The target is a DinB-like domain-containing protein from Candidatus Heimdallarchaeota archaeon LC_3.

Target sequence: MNFLNPIIQTMIWELNHGYHDLSGILNNLTKEEAQWMPTPNSRTLEIIQNWNKYGNGWIKEQILDPIPTIEYLTLHIAQCKLMYNEYAFREAKLQWKELECPEWPESKHYLKKIQEKLVESIKGISDKELEKKVKTNWGDSWPIKKVIFTLIHHDAYHLGQINTIRNFYKIHNQ

Starting binder sequence: GKTYEEFSPEEQATYDAILEAMKKDVKENVKEAILELAYKITKALKENGGSPEGFTFDDVAELLEMYDKFMKSDDVLGW

Computed backbone of the complex, before any changes:
């Protein structure tokens, strides 16, 4: 049966729409812009690598600003999508320390591949499975539809951050 | 690493401006995404007799509650 529930189709469309907006921005960024630190202690790719590897004890010792690089956000979006997909639809065993942190421009291709696999997983859901409780990487159990809502919200959240960083980069380079 | 108090006045001004703009841009972009999703799901429910299995108007209400809670929060620079 190749029929998709109209609600599942709508959620896939919204998730892909968020990714399309994001990828349109990312595809034209130079490495310089993607790695631009808007504030003195902006979170960078190195921070996410070390945080994933060494854990919360390490991150608490760092002096960090809440404003990251676009490269950091690209990896964060990708890794969150990867972890939600692995726990909701796969073996639920992947650990943060195992995740790749590819540098720009490979960060974009990493996100693209993860988005494609996530959408593939969601297309495999039957109507009956939308209420099914699945695991998350922090230990809760959620209905699959809540996972998908959260991913749509998460993309929109970080796209808003990226928009701001891009605008200030343009001002910085005037 | 420098603390905020150790930033130059120019660095502090830039930090404050970006943070304020980012809170606004995040809220606006989340608003657009959540309201569009709620609208499209409502439309799909109405067009399909209001009861595709596993999804109801209560789920639309949940989306709108998520949006309302987010818009009322003071700290939007979470995860």
């Amino acid at each position: 049966m190749n029929f998709l529930n109209p609600i599942i189709q709508t959620m896939i469309w919204e998730l892909n729409h968020g990714y399309h907006d994001l990828s349109g921005i990312l595809n034209n960024l130079t490495k310089e812009e993607a790695q631009w630190m808007p504030t003195p202690n902006s979170r960078t790719l190195e921070i996410i690598q070390n945080w994933n590897k060494y854990g919360n004890g390490w991150i608490k010792e760092q002096i960090l600003d809440p404003i990251p690089t676009i490269e950091y956000l690209t990896l964060h979006i990708a890794q969150c999508k990867l972890m939600y997909n692995e726990y909701a639809f796969r073996e639920a065993k992947l650990q943060w320390k195992e995740l790749e942190c590819p540098e720009w421009p490979e960060s974009k291709h990493y996100l693209k591949k993860i988005q494609e696999k996530l959408v593939e997983s969601i297309k495999g859901i039957s109507d009956k499975e939308l209420e099914k409780k699945v695991k998350t990487n922090w230990g809760d159990s959620w209905p699959i539809k809540k996972v998908i809502f959260t991913l749509i919200h998460h993309d929109a959240y970080h796209l808003g951050q990226i928009n701001t960083i891009r605008n200030f980069y343009k001002i910085h380079n005037q | 690493g420098k603390t905020y108090e150790e930033f130059s006045p120019e660095e502090q001004a830039t930090y404050d401006a970006i943070l304020e703009a980012m809170k606004k841009d995040v809220k606006e972009n989340v608003k657009e995404a959540i309201l569009e999703l709620a609208y499209k799901i409502t439309k799909a429910l109405k067009e399909n007799g209001g009861s595709p299995e596993g999804f109801t108007f209560d789920d639309v209400a949940e989306l709108l509650e998520m949006y309302d809670k987010f818009m009322k929060s003071d700290d939007v620079l979470g995860w």

All structures and binding outcomes described here are computed predictions, not measurements.

## Mutant 1: D25L + V30D

The binder's Asp25 touches the target's Gly160 and hydrogen-bonds to Thr164, while binder Val30 rests against target His153, Ala156 and Tyr157. The mutant looks like a far worse binder in the predictions than the starting design. No reliable bound structure emerges. Losing the hydrogen bond or burying a carboxylate could each be responsible.

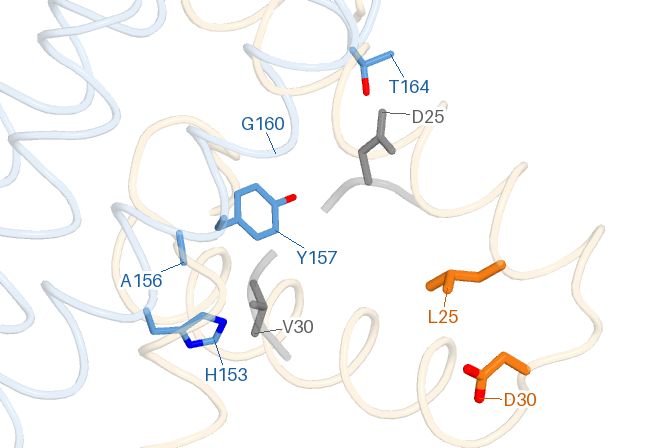
D25L and V30D laid onto the earlier design's pose near target His153, Tyr157 and Thr164, with old side chains gray, new ones orange and target residues blue. Each close-up shows one of several predicted models, with close polar atoms joined by dashes; the text counts only contacts that most of the models share.

## Mutant 2: M22F + E53D

Binder Met22 lies against target Gln161, Thr164 and Ile165, and binder Glu53 touches target Lys128. Predicted binding is equivalent to that of the starting design, which remains the best design so far. Phe22 keeps methionine's partners and adds target Ile67, while the backbone of Asp53 hydrogen-bonds to target Asn5. The site at position 22 apparently has room for a ring.

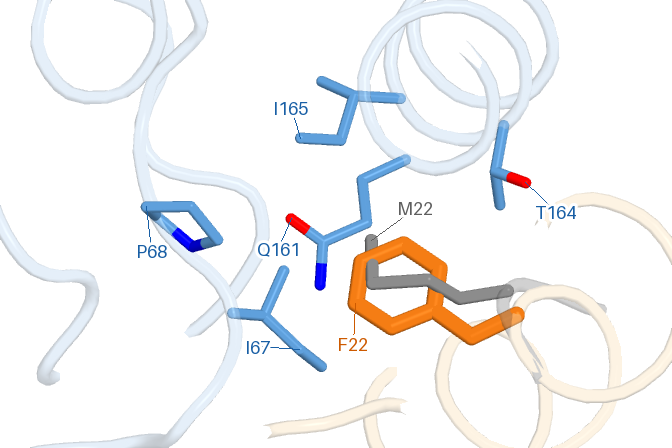
M22F beside target Ile67, Gln161, Thr164 and Ile165.

## Mutant 3: E11Q + F70Y

Binder Glu11 touches target Pro40, and binder Phe70 sits against target His153 and Tyr157. With both swaps, modelled affinity holds steady. Gln11 still meets Pro40, and Tyr70 adds a hydrogen bond to His153. Binder Asn29 loses its bond to the backbone of target Ala156, which may cancel any gain.

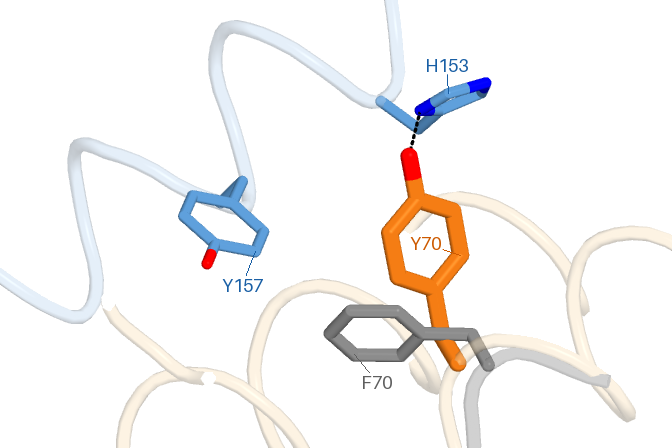
F70Y beside target His153 and Tyr157.

## Mutant 4: E36Y + K40N

Binder Glu36 lies close to the like charge of target Glu14. Binder Lys40 forms a salt bridge with that glutamate and touches target Thr10 and Trp13. The mutant's predicted affinity is maintained. Tyr36 leans on Trp13, and Asn40 hydrogen-bonds to Glu14. Removing a repulsion and an attraction together may leave the balance unchanged.

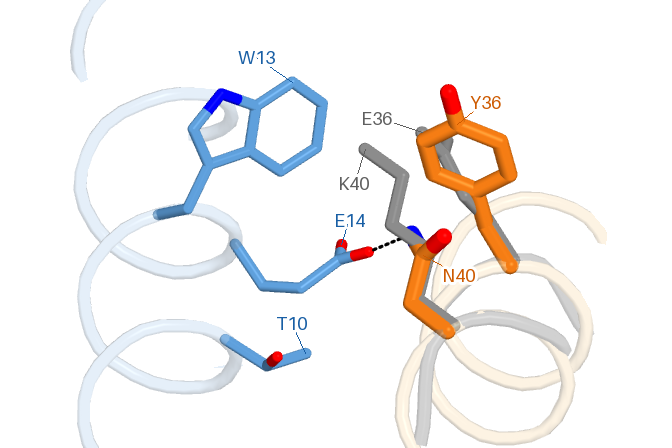
E36Y and K40N near target Thr10, Trp13 and Glu14.

## Mutant 5: Y15M + M22I

Binder Tyr15 covers target Thr39, Asp65 and Pro66, and binder Met22 meets target Gln161, Thr164 and Ile165. The swaps are predicted to weaken binding severely. The complex cannot be modelled with confidence. Methionine may poorly replace the broad, polar-tipped ring, or isoleucine's branch near the backbone may fit badly where phenylalanine was tolerated.

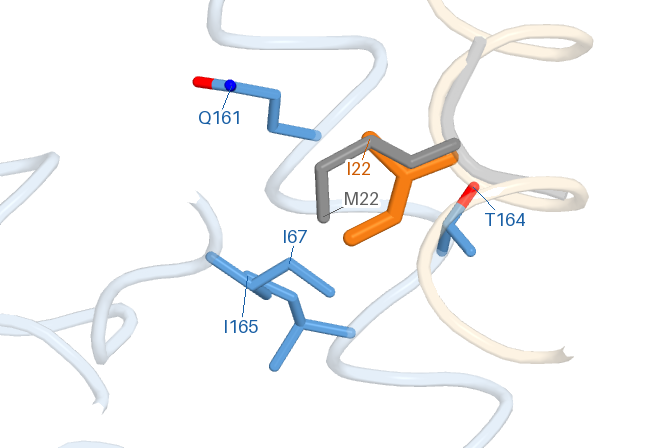
M22I with target Ile67, Gln161, Thr164 and Ile165.

## Mutant 6: K2Q + F7L

The backbone of binder Lys2 hydrogen-bonds to target Asn41, and binder Phe7 rests on target Pro40. The modelled mutant looks neither better nor worse than the best design so far. Both contacts survive, probably because a backbone bond needs no particular side chain and leucine can also cover a proline ring.

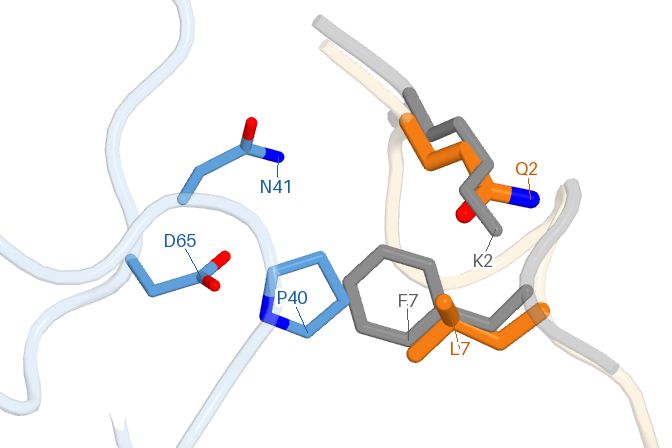
K2Q and F7L near target Pro40, Asn41 and Asp65.

## Mutant 7: Y15R + A33I

Binder Tyr15 lies over target Thr39, Asp65 and Pro66, whereas binder Ala33 only grazes target Glu14 and Ala156. Against the best design so far, predicted binding is equivalent. Arg15 keeps Thr39 and forms a salt bridge with Asp65, and Ile33 reaches target Ile152, His153 and Ala156. Either addition might compensate for the missing ring.

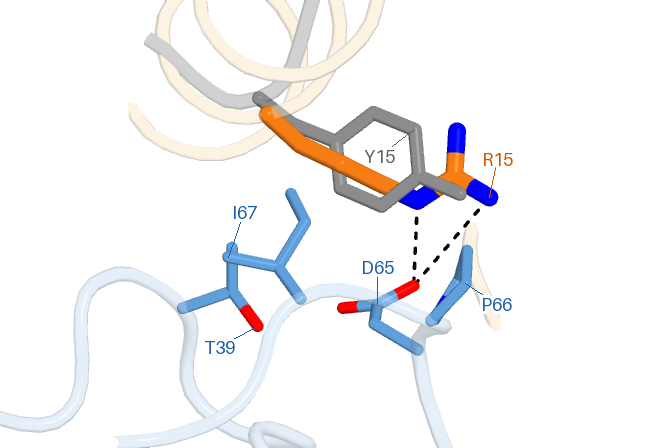
Y15R beside target Thr39, Asp65 and Pro66.

## Mutant 8: K40L + P52A

Binder Lys40 touches target Thr10 and Trp13 and pairs with Glu14, while binder Pro52 contacts target Ile7. Computed affinity improves, and this mutant becomes the best design so far, so both swaps are carried forward. Leu40 keeps Thr10 and Trp13 without the salt bridge, and Ala52 still touches Ile7. Binder Phe55 shifts from target Phe149 toward Asn5 and Ile8. A nonpolar side chain may suit the tryptophan better, though a loop adjustment could equally explain the gain.

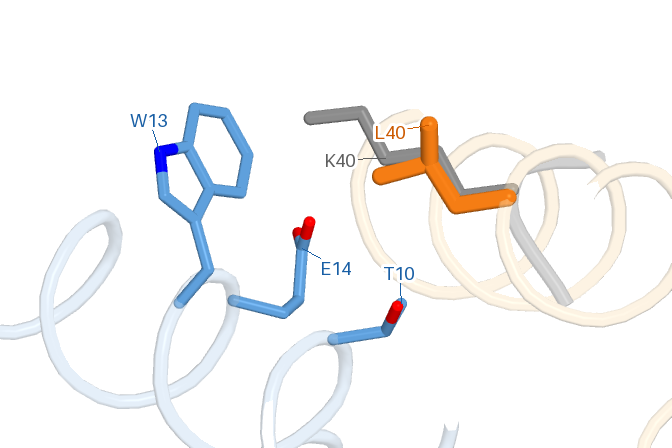
K40L beside target Thr10, Trp13 and Glu14.

## Mutant 9: E11Y + E53V

Binder Glu11 touches target Pro40. Binder Glu53 now sits against the like-charged target Asp127, with its backbone bonded to target Asn5. The mutant's expected affinity is unchanged. Tyr11 adds target Thr39 and a hydrogen bond to Asp65, but binder Tyr15 loses Thr39, so the tyrosines may simply trade contacts. Val53 keeps both partners and removes the repulsion, with no evident net benefit.

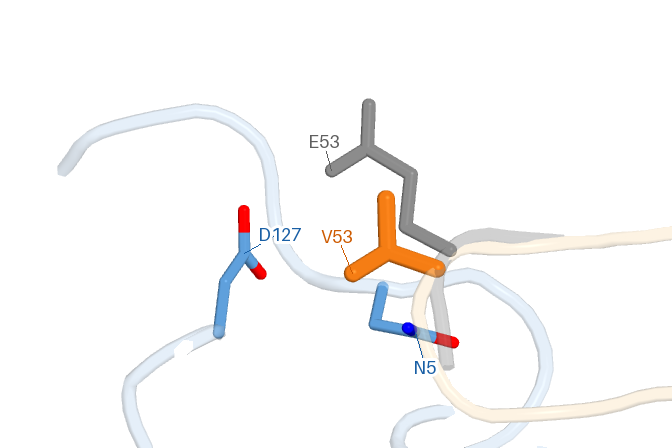
E53V near target Asn5 and Asp127.

## Mutant 10: Y15I + F70Y

Binder Tyr15 here contacts target Thr39, Asp65 and Ile67, and binder Phe70 meets target His153 and Tyr157. The pair weakens predicted binding. Ile15 retains only Thr39, while Tyr70 again hydrogen-bonds to His153. Since F70Y was tolerated in mutant 3, position 15 is the likelier cause. Tyrosine and arginine can both offer Asp65 a polar partner, which isoleucine and methionine cannot.

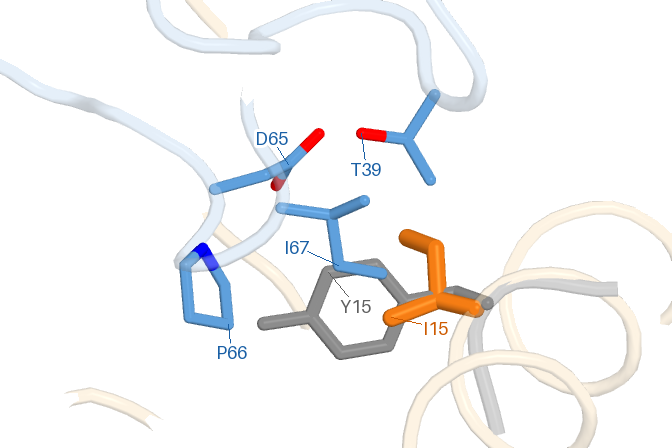
Y15I near target Thr39, Asp65 and Ile67.

## Mutant 11: T14L + G54T

Binder Thr14 makes only glancing contact with target Pro38, and the backbone of binder Gly54 hydrogen-bonds to target Lys145. In the predictions, this mutant looks worse than the best design so far. Leu14 reaches target Trp36, Phe168 and His172, and Thr54 meets target Asp127, Lys128 and Leu130. However, the backbone bonds from positions 53 and 54 disappear, suggesting that the loop may need glycine's conformational freedom.

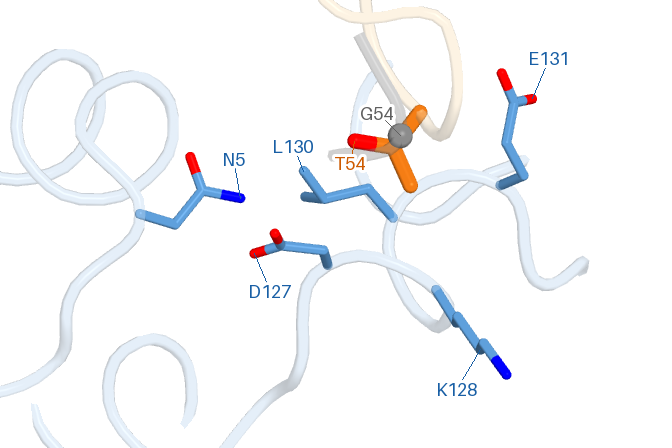
G54T near target Asp127, Lys128 and Leu130.

## Mutant 12: L19T + E36K

Binder Leu19 just brushes target Ile67, and binder Glu36 touches target Trp13 and the like-charged Glu14. Relative to the best design so far, modelled binding is equivalent. Thr19 contacts Ile67, and Lys36 forms a salt bridge with Glu14. Binder Leu40 loses Trp13, which may offset the more favorable charge.

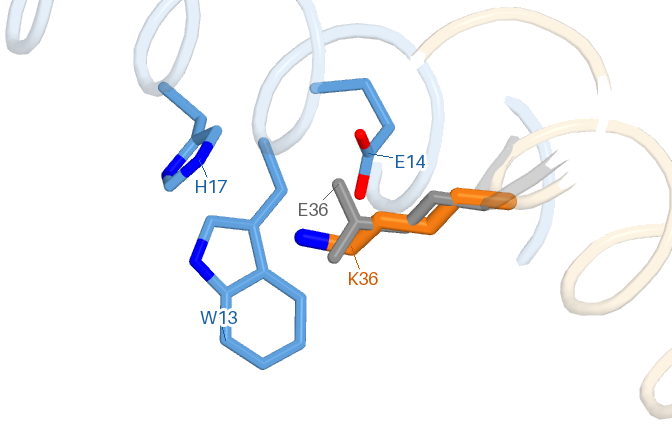
E36K near target Trp13, Glu14 and His17.

## Mutant 13: T3I + M22L

Binder Thr3 scarcely reaches target Ile63, while binder Met22 contacts target Gln161, Thr164 and Ile165. Computed affinity stays level. Ile3 settles against Ile63, and Leu22 keeps Gln161 and Thr164 but gives up Ile165. These small changes may balance, or neither may matter much.

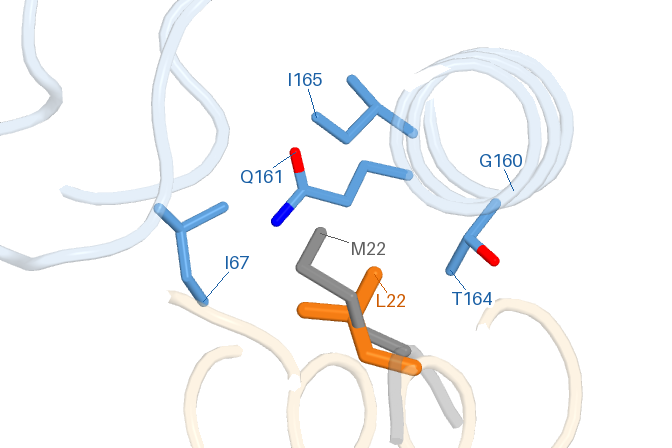
M22L near target Gln161, Thr164 and Ile165.

## Mutant 14: E11K + L63V

Binder Glu11 rests on target Pro40, and binder Leu63 on target Phe149. The mutant's predicted affinity decreases. Lys11 hardly reaches Pro40, although Val63 still touches Phe149, and binder Leu37 loses target Met11 and Glu14. The shorter valine may loosen this hydrophobic cluster, but the charge reversal at position 11 could also contribute.

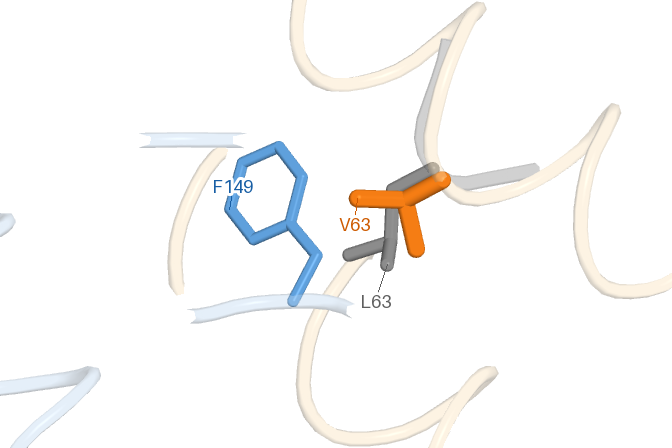
L63V beside target Phe149.

## Mutant 15: M22N + E53D

Binder Met22 touches target Gln161, Thr164 and Ile165, and binder Glu53 lies between target Asn5 and Asp127. The swaps have no appreciable effect on predicted binding. Asn22 contacts target Ile67 and Thr164. Asp53 hydrogen-bonds to Asn5 and to the backbone of target Ile7 and Ile8, while binder Phe55 leaves Asn5, Ile8 and Leu130 for Phe149. The new bonds may merely replace lost packing.

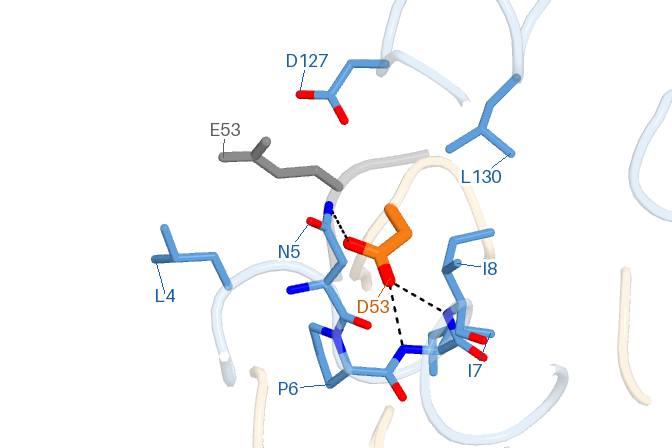
E53D beside target Asn5, Ile7 and Ile8.

## Mutant 16: F7Y + A44P

Binder Phe7 lies on target Pro40, and binder Ala44 is at the fringe of target Ile7. The mutant is expected to bind about as well as the best design so far. Tyr7 adds hydrogen bonds to target Asn41 and Asp65, and Pro44 meets Ile7. Binder Glu36 and Leu40 both lose target Trp13, so proline may disturb the helix enough to cancel those gains.

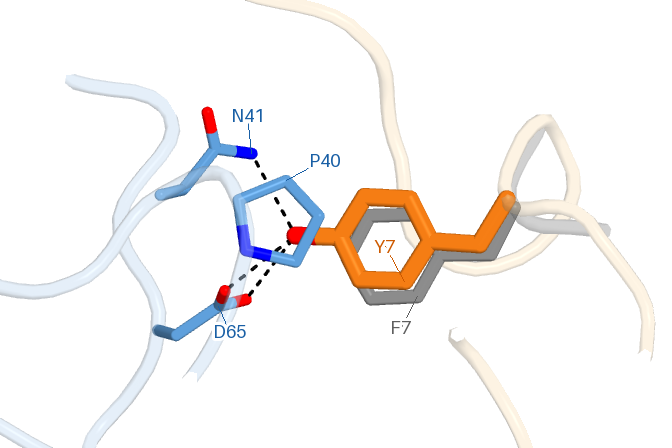
F7Y near target Pro40, Asn41 and Asp65.

## Mutant 17: F7H + W79F

Binder Phe7 touches target Pro40, and the binder's terminal Trp79 lies against target His153, His154 and Tyr157. Compared with the best design so far, predicted binding is weaker. His7 keeps Pro40, but Phe79 moves to target Cys80 and Trp138, and binder Val76 loses its backbone bond to target Gln161. Because position 7 has tolerated other swaps, the loss of tryptophan's large ring is the likelier explanation.

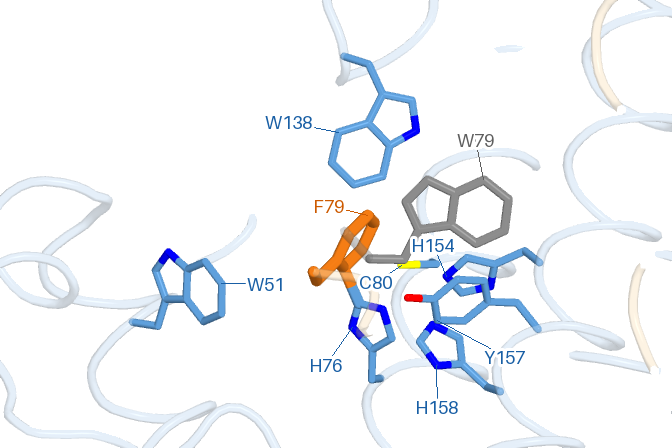
W79F among target Cys80, Trp138, His154 and Tyr157.

## Mutant 18: I41L + E53P

Binder Ile41 contacts target Ile7 and Phe149. Binder Glu53 bonds through its backbone to target Asn5 and sits near the like charge of Asp127. Modelled affinity improves, and both swaps are kept. Leu41 adds target Thr10, Pro53 rests on Asp127 without the Asn5 bond, and binder Phe55 regains Phe149. Removing the charge brought no net gain in mutant 9, so leucine's fit or proline's stiffening of the loop seems more plausible, though the two cannot be separated.

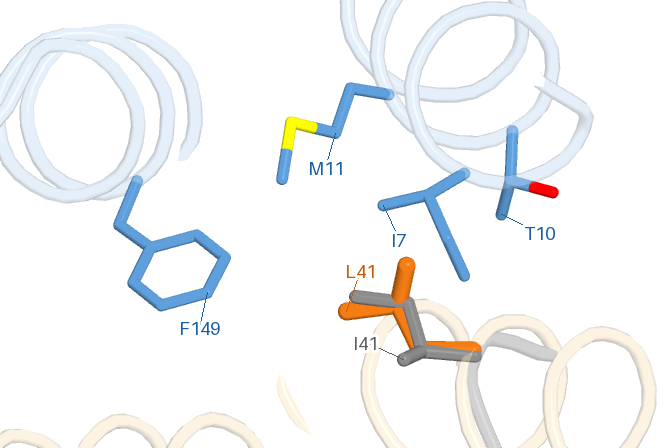
I41L among target Ile7, Thr10, Met11 and Phe149.

## What the predictions favor

The best design overall is mutant 18, which carries K40L + I41L + P52A + E53P and is predicted to bind far better than the starting design, with a confidently modelled interface.

Final binder sequence: GKTYEEFSPEEQATYDAILEAMKKDVKENVKEAILELAYLLTKALKENGGSAPGFTFDDVAELLEMYDKFMKSDDVLGW

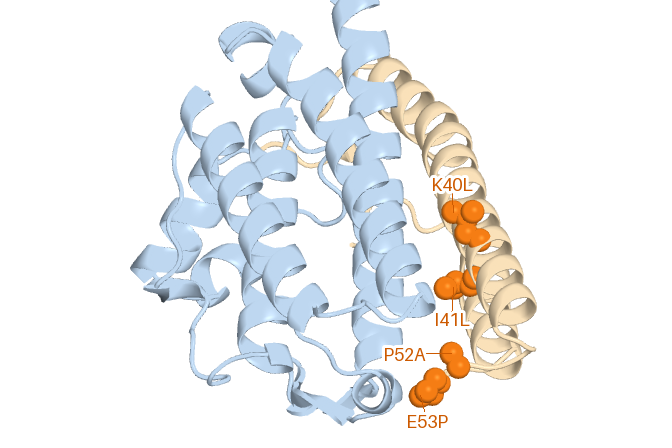
The whole final complex, with the target pale blue, the binder pale orange and side chains that differ from the start as orange spheres.

Because all swaps came in pairs, preferences at single positions remain inferences. The predictions favor nonpolar side chains at binder positions 37, 40, 41, 55 and 63, covering target Ile7, Met11, Trp13 and Phe149. Both improvements place a leucine here and also alter the neighboring loop, where binder Gly54 and Asp59 hold target Lys145.

Along the target helix from His153 to Thr164, the favored binder keeps a hydrogen-bonding Asp25, a small nonpolar Val30, an aromatic ring at 70 and Trp79, with its tail backbone bonded to target Tyr157. Binder position 15 appears to need a long side chain with a polar tip for target Asp65. Binder positions 7, 22, 36 and 53 are more permissive.

The predictions argue most strongly against D25L + V30D and Y15M + M22I. They also counsel against isoleucine at binder position 15, replacing Gly54, or shrinking Leu63 or Trp79. Extra salt bridges and hydrogen bonds repeatedly bring no predicted gain, often alongside a loss of packing nearby, so they are best added only where the existing fit is preserved.